Engineer: The target is a glutaredoxin domain-containing protein from Microbacterium, and the site is a mostly helical surface with adjoining loops. The binder is a nanobody, numbered sequentially rather than by an antibody scheme.

Target sequence: MSVVTVWTKPGCGPCAAVKTALTAAKVPFVERDLSAPDAAEDLKRFQRRGLASTPITEYSVKAVPGLLPSEIGEVIDLWRSDHHVEQT

Starting nanobody: QVQLQESGGGLVQTGGSLRLSCKASGRIISIIFSAWSRQAPGKQREFVASILWSDGSTYYSGSVKGRFTVSRDNAKETVYLQMNDLKPEDSAVYYCAALILYEDGGSPEYGHYWGRGTQVTVSS

Predicted structure:
């Protein structure tokens, strides 16, 4: 996959913090509802990895749960390394 | 670079209170969001609380909701964790982490950082 996905649920307050962090880091992302019927297989694949709660931030082989800045930062770093995003 | 430094840990009796601080230092443009996590011996690190710096929105794990309050002071670039009604199961090393936009050579850069932790011990 070539874009970061933020997996959310309706009423997920913490999901807003992840979206704000990605926006501030200028990392494009899409939002997907993990409770939607068309996400049933995604929910199962995350559950097999022990990832049962939103938010989940995913890019390439890396998916991290929750609101730990260091883990979200690792996803951002991986995306930037693939896309050669330079500040100067 | 940016550094985070926790303080305020210690020994307290069940039912007591502590206030932890996490000060960010360096050439900071903005702190985007901060989180507290904790790790007790033999357990995995767990999320405790977070705060979005732009609007002050807060989020808590179920185990601490109603007892802990996270807040920030923009002028001091410090995040706090007020811990009330402490229980023995709250004993852990508490870690502060943040996503921060900082200045590097005149250009804004994004980074993620965490401190070395502060011990909280709640006796019965």
């Amino acid at each position: 996959m070539s874009v970061v996905t933020v997996w959310t649920k309706p009423g997920c307050g913490p999901c807003a913090a992840v979206k704000t962090a990605l926006t501030a880091a200028k990392v494009p992302f899409v939002e997907r509802d993990l409770s939607a019927p068309d996400a049933a297989e995604d929910l199962k694949r995350f559950q097999r990895r022990g990832l049962a709660s939103t938010p989940i931030t995913e890019y390439s082989v890396k998916a991290v749960p929750g609101l730990l800045p260091s883990e979200i930062g690792e996803v951002i770093d991986l995306w930037r390394s693939d896309h050669h995003v330079e500040q100067t | 670079q940016v550094q985070l430094q926790e303080s305020g840990g210690g020994l307290v009796q069940t039912g007591g209170s502590l206030r932890l601080s996490c000060k960010a230092s360096g050439r900071i443009i903005s702190i985007i969001f901060s989180a507290w996590s904790r790790q007790a011996p033999g357990k995995q690190r767990e999320f405790v609380a977070s705060i979005l710096w732009s609007d002050g929105s807060t989020y808590y794990s179920g185990s601490v909701k109603g007892r802990f309050t996270v807040s920030r002071d923009n002028a001091k670039e410090t995040v706090y964790l007020q811990m009330n009604d402490l229980k023995p199961e709250d004993s852990a090393v508490y870690y502060c982490a943040a996503l921060i936009l900082y200045e590097d050579g005149g250009s804004p850069e994004y980074g993620h950082y965490w401190g070395r932790g502060t011990q909280v011990t709640v006796s019965s």

Analyst: Every structure and outcome here is a computed prediction, untested by experiment. Each mutant is compared with the reference, meaning the best design so far, and all changes are in the binder.

Engineer: What does A97E do in CDR3?

Analyst: It ranks higher and becomes the reference. Ala97 touches only target Pro69, whereas Glu97 also reaches target Leu68 and hydrogen-bonds to the backbone and side chain of target Ser70. That serine lies near the start of a helix, where exposed backbone amides probably suit a carboxylate.

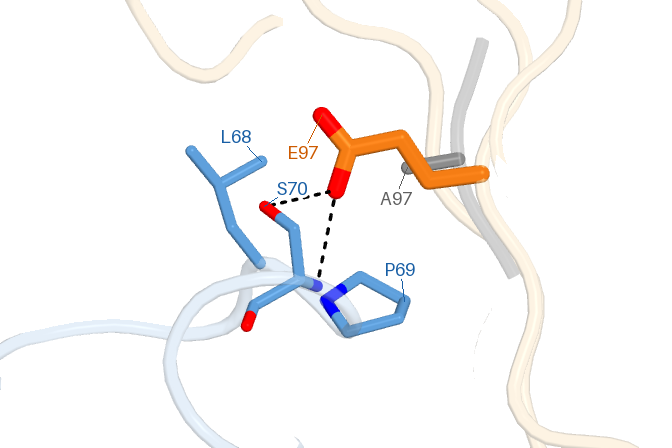
A97E beside target Leu68, Pro69 and Ser70, with the old side chain gray, the new one orange and target residues blue. These views use one predicted model apiece and draw its polar contacts as dashes; the description keeps to bonds found in a majority of the models.

Engineer: And Y59N in CDR2?

Analyst: It ranks about the same, so the reference stays. Tyr59 covers target Gly13, Pro14, Ala17 and Leu67, of which the smaller asparagine keeps Pro14 and Leu67. Binder His112 picks up target Ser70, which may offset the loss.

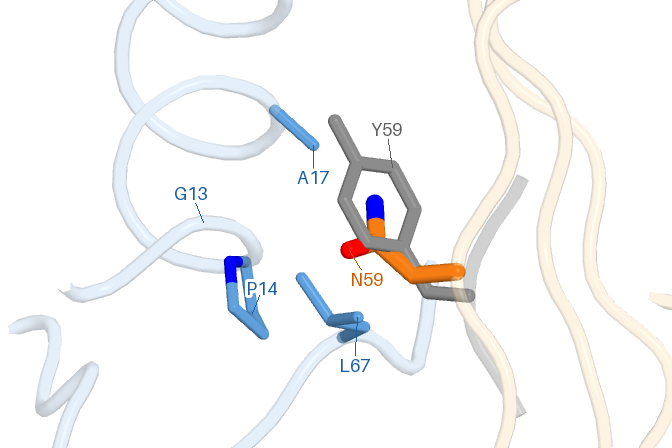
Y59N with target Gly13, Pro14, Ala17 and Leu67.

Engineer: How does A35I fare in CDR1?

Analyst: It ranks far lower. Ala35 sits against target Pro69, and with isoleucine the binder cannot be placed reliably. There is probably too little room for a branched side chain.

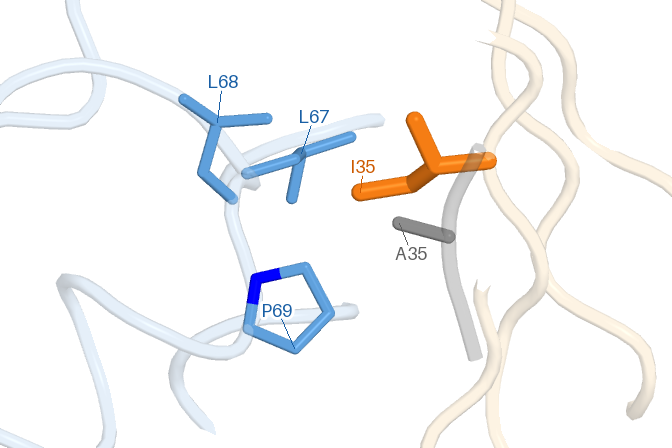
A35I near target Leu67, Leu68 and Pro69.

Engineer: What about S30R in CDR1 with Y110V in CDR3?

Analyst: This mutant is a better predicted binder, and both changes carry forward. Tyr110 rests against target Ala25 and Arg80. Val110 meets target Ala24 and Ala25, and its backbone hydrogen-bonds to target Arg80, perhaps because a smaller side chain lets the loop approach. Binder position 30 has no consistent contact before or after, but neither change is tested alone, so the credit belongs to the pair.

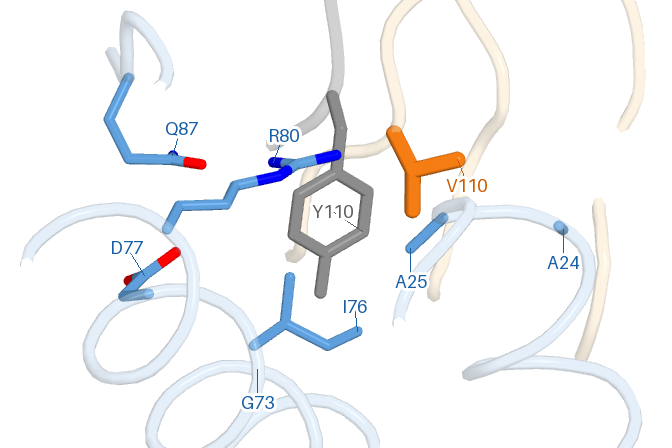
Y110V with target residues including Ala24, Ala25 and Arg80.

Engineer: What follows from Y102L in CDR3?

Analyst: It is expected to reduce affinity. Neither tyrosine nor leucine holds a contact there. Elsewhere, binder Phe33 trades target Ala21 and Leu68 for Leu67, and binder Tyr59 regains target Gly13, but these shifts offer no clear explanation.

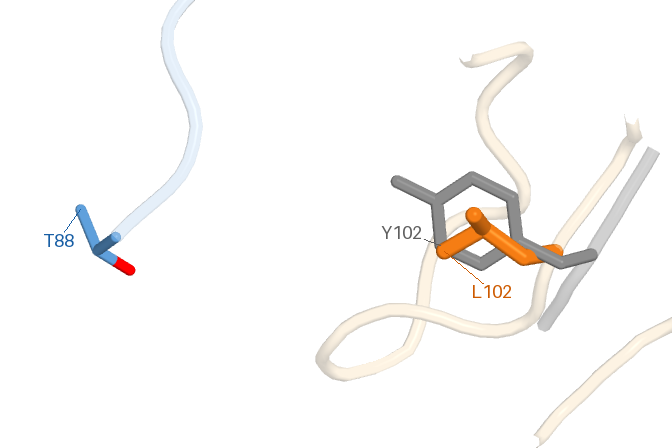
Y102L with target Thr88.

Engineer: And removing a hydroxyl in CDR2, with Y59F?

Analyst: That ranks lower. Either ring touches target Pro14 and Leu67. Binder Phe33, Ser37 and Glu97 all lose target Leu68, however, so the cost may lie in altered seating on that loop, despite gains elsewhere.

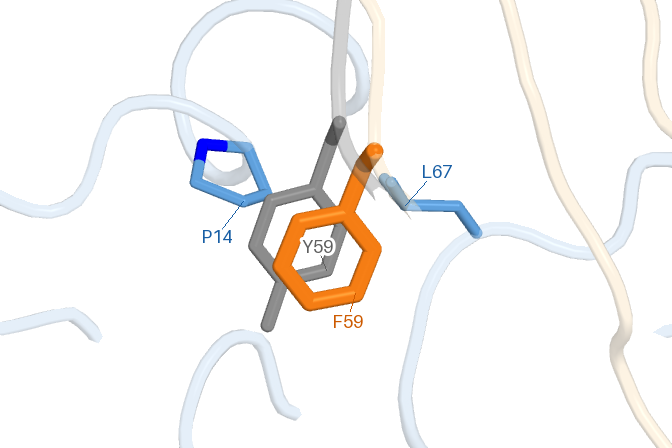
Y59F beside target Pro14 and Leu67.

Engineer: What does A35R do in CDR1?

Analyst: It gives a far poorer predicted binder. Where alanine fits against target Pro69, the long, charged arginine leaves no dependable binding arrangement. As with isoleucine, crowding is the likely cause.

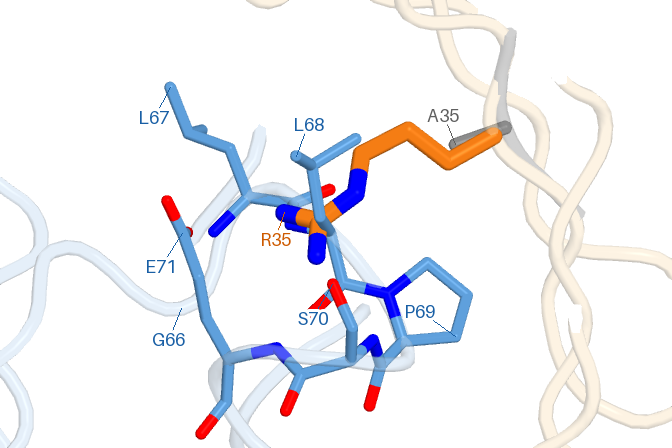
A35R laid onto the earlier design's pose, with target Gly66 through Glu71.

Engineer: How about A98S in CDR3?

Analyst: The mutant ranks lower. Both residues only graze target Pro69, so direct contact does not explain it. Binder Ile32 loses target Thr20 and binder Phe33 loses target Ala21 and Leu68, suggesting an indirect effect on CDR1.

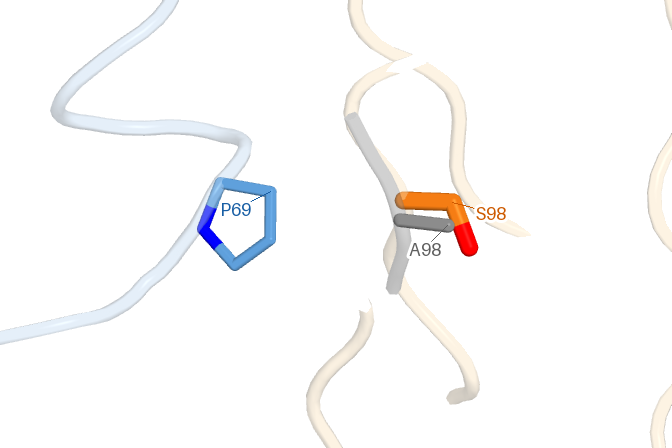
A98S near target Pro69.

Engineer: And L52K in CDR2?

Analyst: It is expected to reduce affinity sharply. Leu52 lies across target Ala16, Ala17 and Thr20, while lysine keeps only the threonine. This methyl-rich stretch of helix probably offers little compensation for taking a charge out of water.

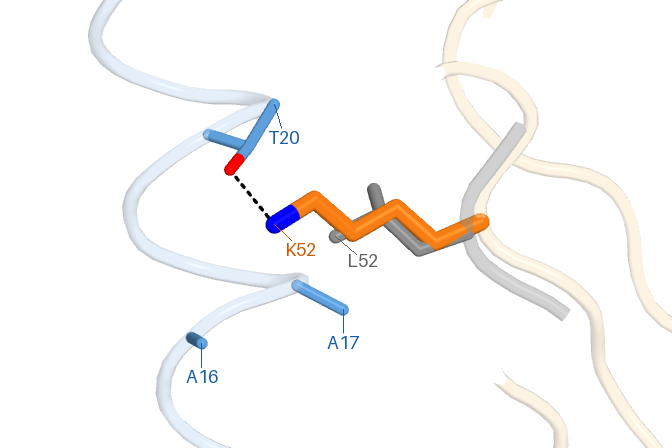
L52K with target Ala16, Ala17 and Thr20.

Engineer: What happens with E97I and Y102D, both in CDR3?

Analyst: Together they rank far lower. Ile97 touches target Pro69 and Ser70, but lacks the glutamate's hydrogen bonds to that serine and its contact with target Leu68. Binder position 102 still has no regular partner. The missing bonds are a plausible cause, though the aspartate may contribute.

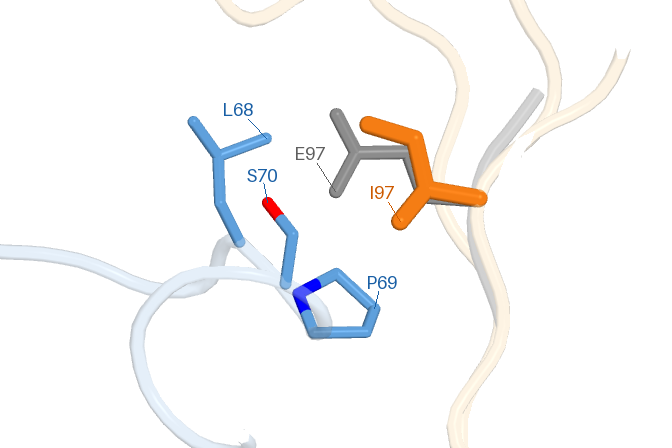
E97I beside target Leu68, Pro69 and Ser70.

Engineer: And E97L with L99I, in the same loop?

Analyst: That is a much poorer predicted binder. Leu97 retains only target Pro69, while Ile99 adds target Pro69 and Ile72 to the Ala21 contact. The extra nonpolar contact apparently cannot replace the hydrogen bonds to target Ser70, although the effects of the two changes are not separated.

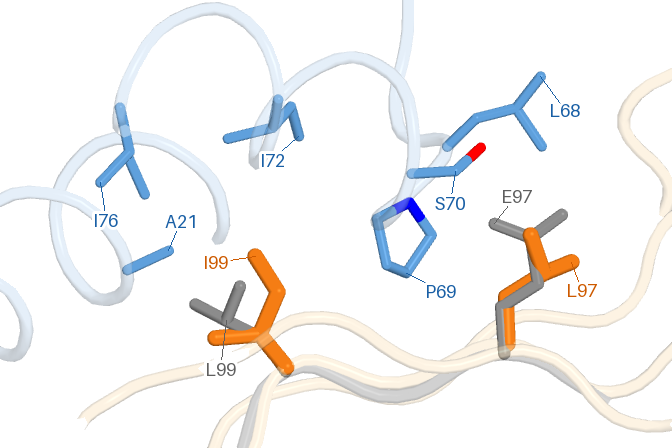
E97L and L99I with target residues including Ala21, Pro69, Ser70 and Ile72.

Engineer: What of F33G in CDR1 with L52I in CDR2?

Analyst: It ranks far lower. In the reference, Phe33 spans target Ala17, Ala21, Leu68, Pro69 and Ile72, and Leu52 covers target Ala16, Ala17 and Thr20. The mutant has no trustworthy placement. Glycine removes a side chain and may loosen the loop, while isoleucine branches nearer the backbone; either could be responsible.

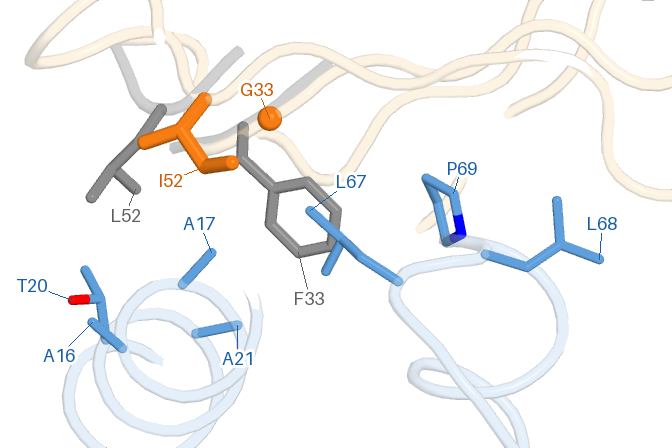
F33G and L52I with target residues including Ala17, Thr20, Ala21 and Pro69.

Engineer: How does L99F do in CDR3?

Analyst: It is expected to reduce affinity. Leu99 touches target Ala21, and phenylalanine adds target Pro69, Ile72, Gly73 and Ile76. Yet binder Ala35 leaves target Pro69, and binder Val110 loses its hydrogen bond to target Arg80. The ring seems to gain its contacts by displacing more useful ones.

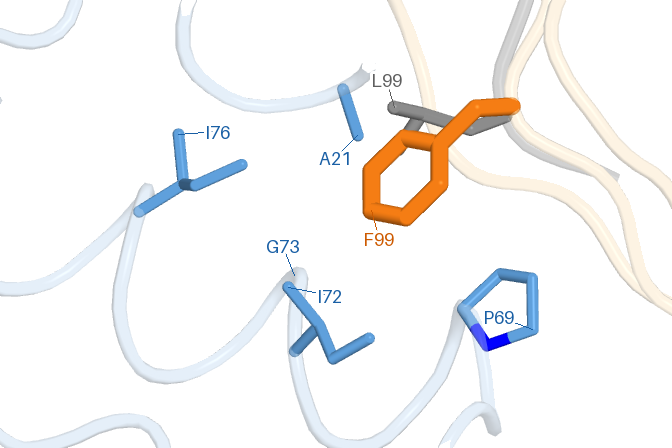
L99F with target Ala21, Pro69, Ile72, Gly73 and Ile76.

Engineer: What about F33L in CDR1 combined with Y59F in CDR2?

Analyst: The pair ranks higher and becomes the reference. Leu33 keeps only target Pro69 from the phenylalanine's broad footprint, while Phe59 reaches target Gly13 and Ala17 as well as Pro14 and Leu67. Since Y59F alone ranks lower against the same reference, F33L makes the difference in this pairing. Less bulk at binder position 33 may let the CDR2 ring settle against the helix.

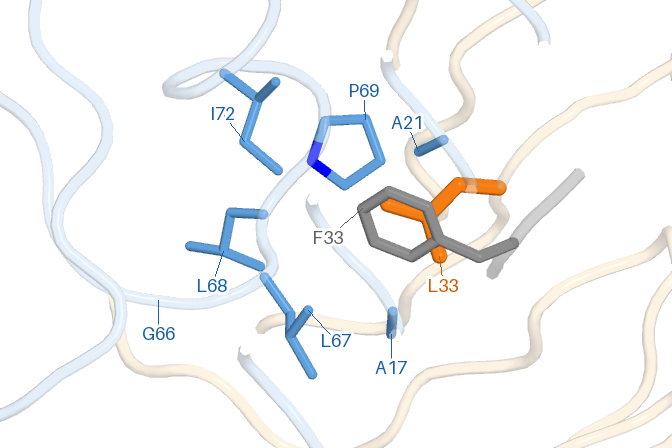
F33L with target residues including Ala17, Ala21, Leu68, Pro69 and Ile72.

Engineer: And S34L in CDR1 with S50Y in CDR2?

Analyst: This is a poorer predicted binder. Ser34 brushes target Pro69, and leucine finds no lasting contact. Ser50 skims target Leu67, whereas tyrosine lies on target Pro14 and Ala17. Binder Phe59 meanwhile loses target Gly13 and Ala17, so the rings may compete for one patch, though Leu34 could also matter.

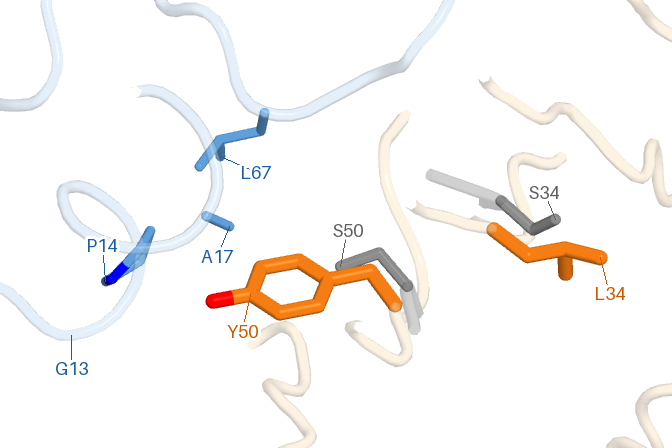
S50Y and S34L with target Gly13, Pro14, Ala17 and Leu67.

Engineer: What comes of I32L in CDR1 with F59L in CDR2?

Analyst: A large drop in affinity is predicted. Ile32 touches target Ala21, Ala24 and Ala25, but leucine keeps only the first. Leu59 gives up the ring's hold on target Gly13, Pro14 and Ala17 and scarcely reaches Leu67. Both replacements are still hydrophobic, which points to shape as the problem.

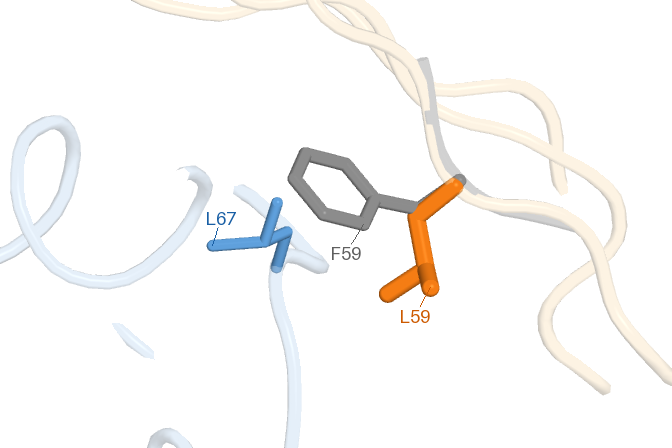
F59L near target Leu67, with the old binder laid onto the new pose.

Engineer: How does I32T fare in CDR1?

Analyst: It is expected to enhance affinity and is carried forward. Threonine keeps the isoleucine's contacts with target Ala21, Ala24 and Ala25. Binder Arg30 now rests on target Ala24 and hydrogen-bonds to its backbone, and binder Leu33 gains target Ala21. Threonine branches at the same carbon but is shorter, which may let its neighbors draw closer.

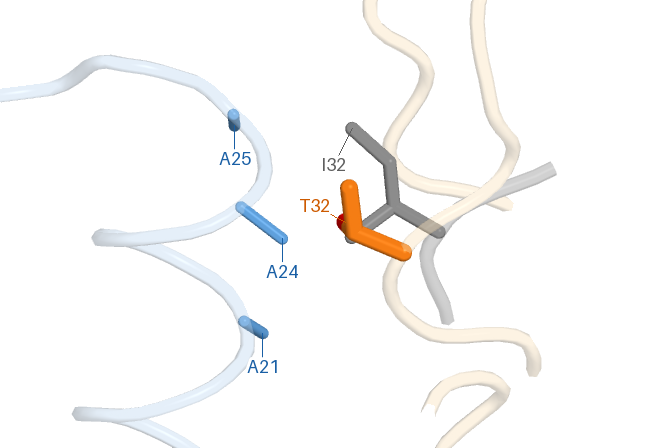
I32T beside target Ala21, Ala24 and Ala25.

Engineer: And S34T in CDR1 with A98S in CDR3?

Analyst: The ranking is essentially unchanged, and the reference stays. Binder position 34 has no stable contact either way, position 98 still just brushes target Pro69, and binder Glu97 loses target Leu68. A98S alone ranks lower against an earlier reference, but the contacts do not show why it is tolerated here.

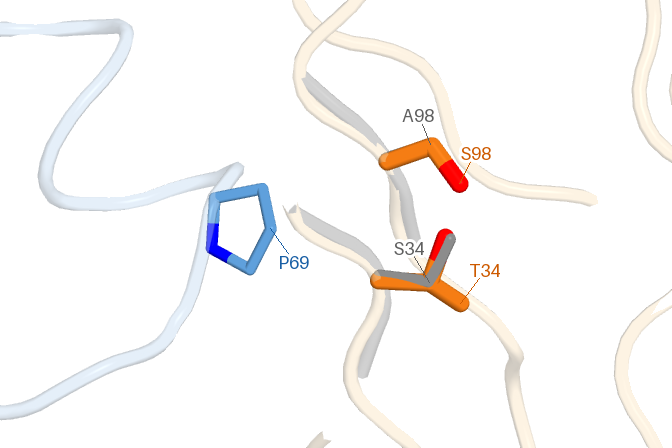
A98S and S34T with target Pro69.

Engineer: What do R30Y and T32L do together in CDR1?

Analyst: They rank far lower. Tyr30 loses the arginine's contact and hydrogen bond with target Ala24, and Leu32 hardly reaches target Ala21, Ala24 and Ala25, where threonine sits closely. Binder Leu33 and Leu52 also lose target Ala21. The fit along this helix appears to loosen, with neither change singled out.

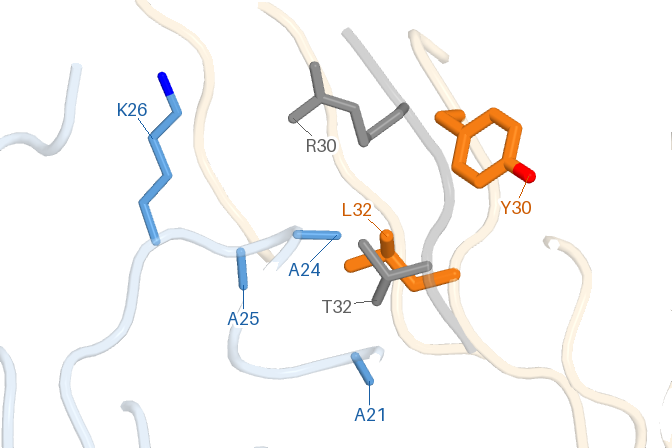
T32L and R30Y with target Ala21, Ala24, Ala25 and Lys26.

Engineer: Which design is best overall?

Analyst: The one carrying S30R, I32T, F33L, Y59F, A97E and Y110V. It ranks far higher than the start, and its interface is predicted with confidence.

Final sequence: QVQLQESGGGLVQTGGSLRLSCKASGRIIRITLSAWSRQAPGKQREFVASILWSDGSTFYSGSVKGRFTVSRDNAKETVYLQMNDLKPEDSAVYYCEALILYEDGGSPEVGHYWGRGTQVTVSS

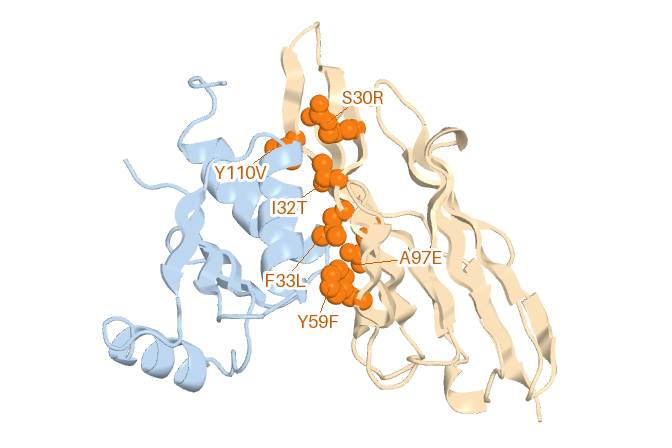
The whole final complex, with the target pale blue, the binder pale orange and side chains that differ from the start as orange spheres.

Engineer: So what does this target want from a binder?

Analyst: The predictions favor a close nonpolar fit with well-placed hydrogen bonds. Around target Leu67 to Ser70, they favor binder Glu97 bonding to the serine, a tiny Ala35 and a moderate Leu33 against the proline, and framework Ser37 and Phe47 by the leucines. Along the target helix from Gly13 to Ala25, they favor binder Phe59 when paired with Leu33, a nonpolar Leu52, and a short, branched Thr32, with Arg30 reaching the target backbone.

In CDR3, the favored design sets Leu99 and a compact Val110 against target Ile76, and Leu101 against target Ala25 and Lys26. Target Arg80 takes a salt bridge from binder Glu109 and a backbone hydrogen bond from binder Val110, while binder His112 hydrogen-bonds to target Asp77.

In the binder, the predictions disfavor bulk at 35, lysine at 52, phenylalanine at 99 and leucine at 102. They also disfavor the double mutants containing a hydrophobic 97, leucine at 32, glycine at 33 or tyrosine at 50. A side chain with a wider footprint does not necessarily rank higher, so each change is best judged along with what its neighbors gain or lose.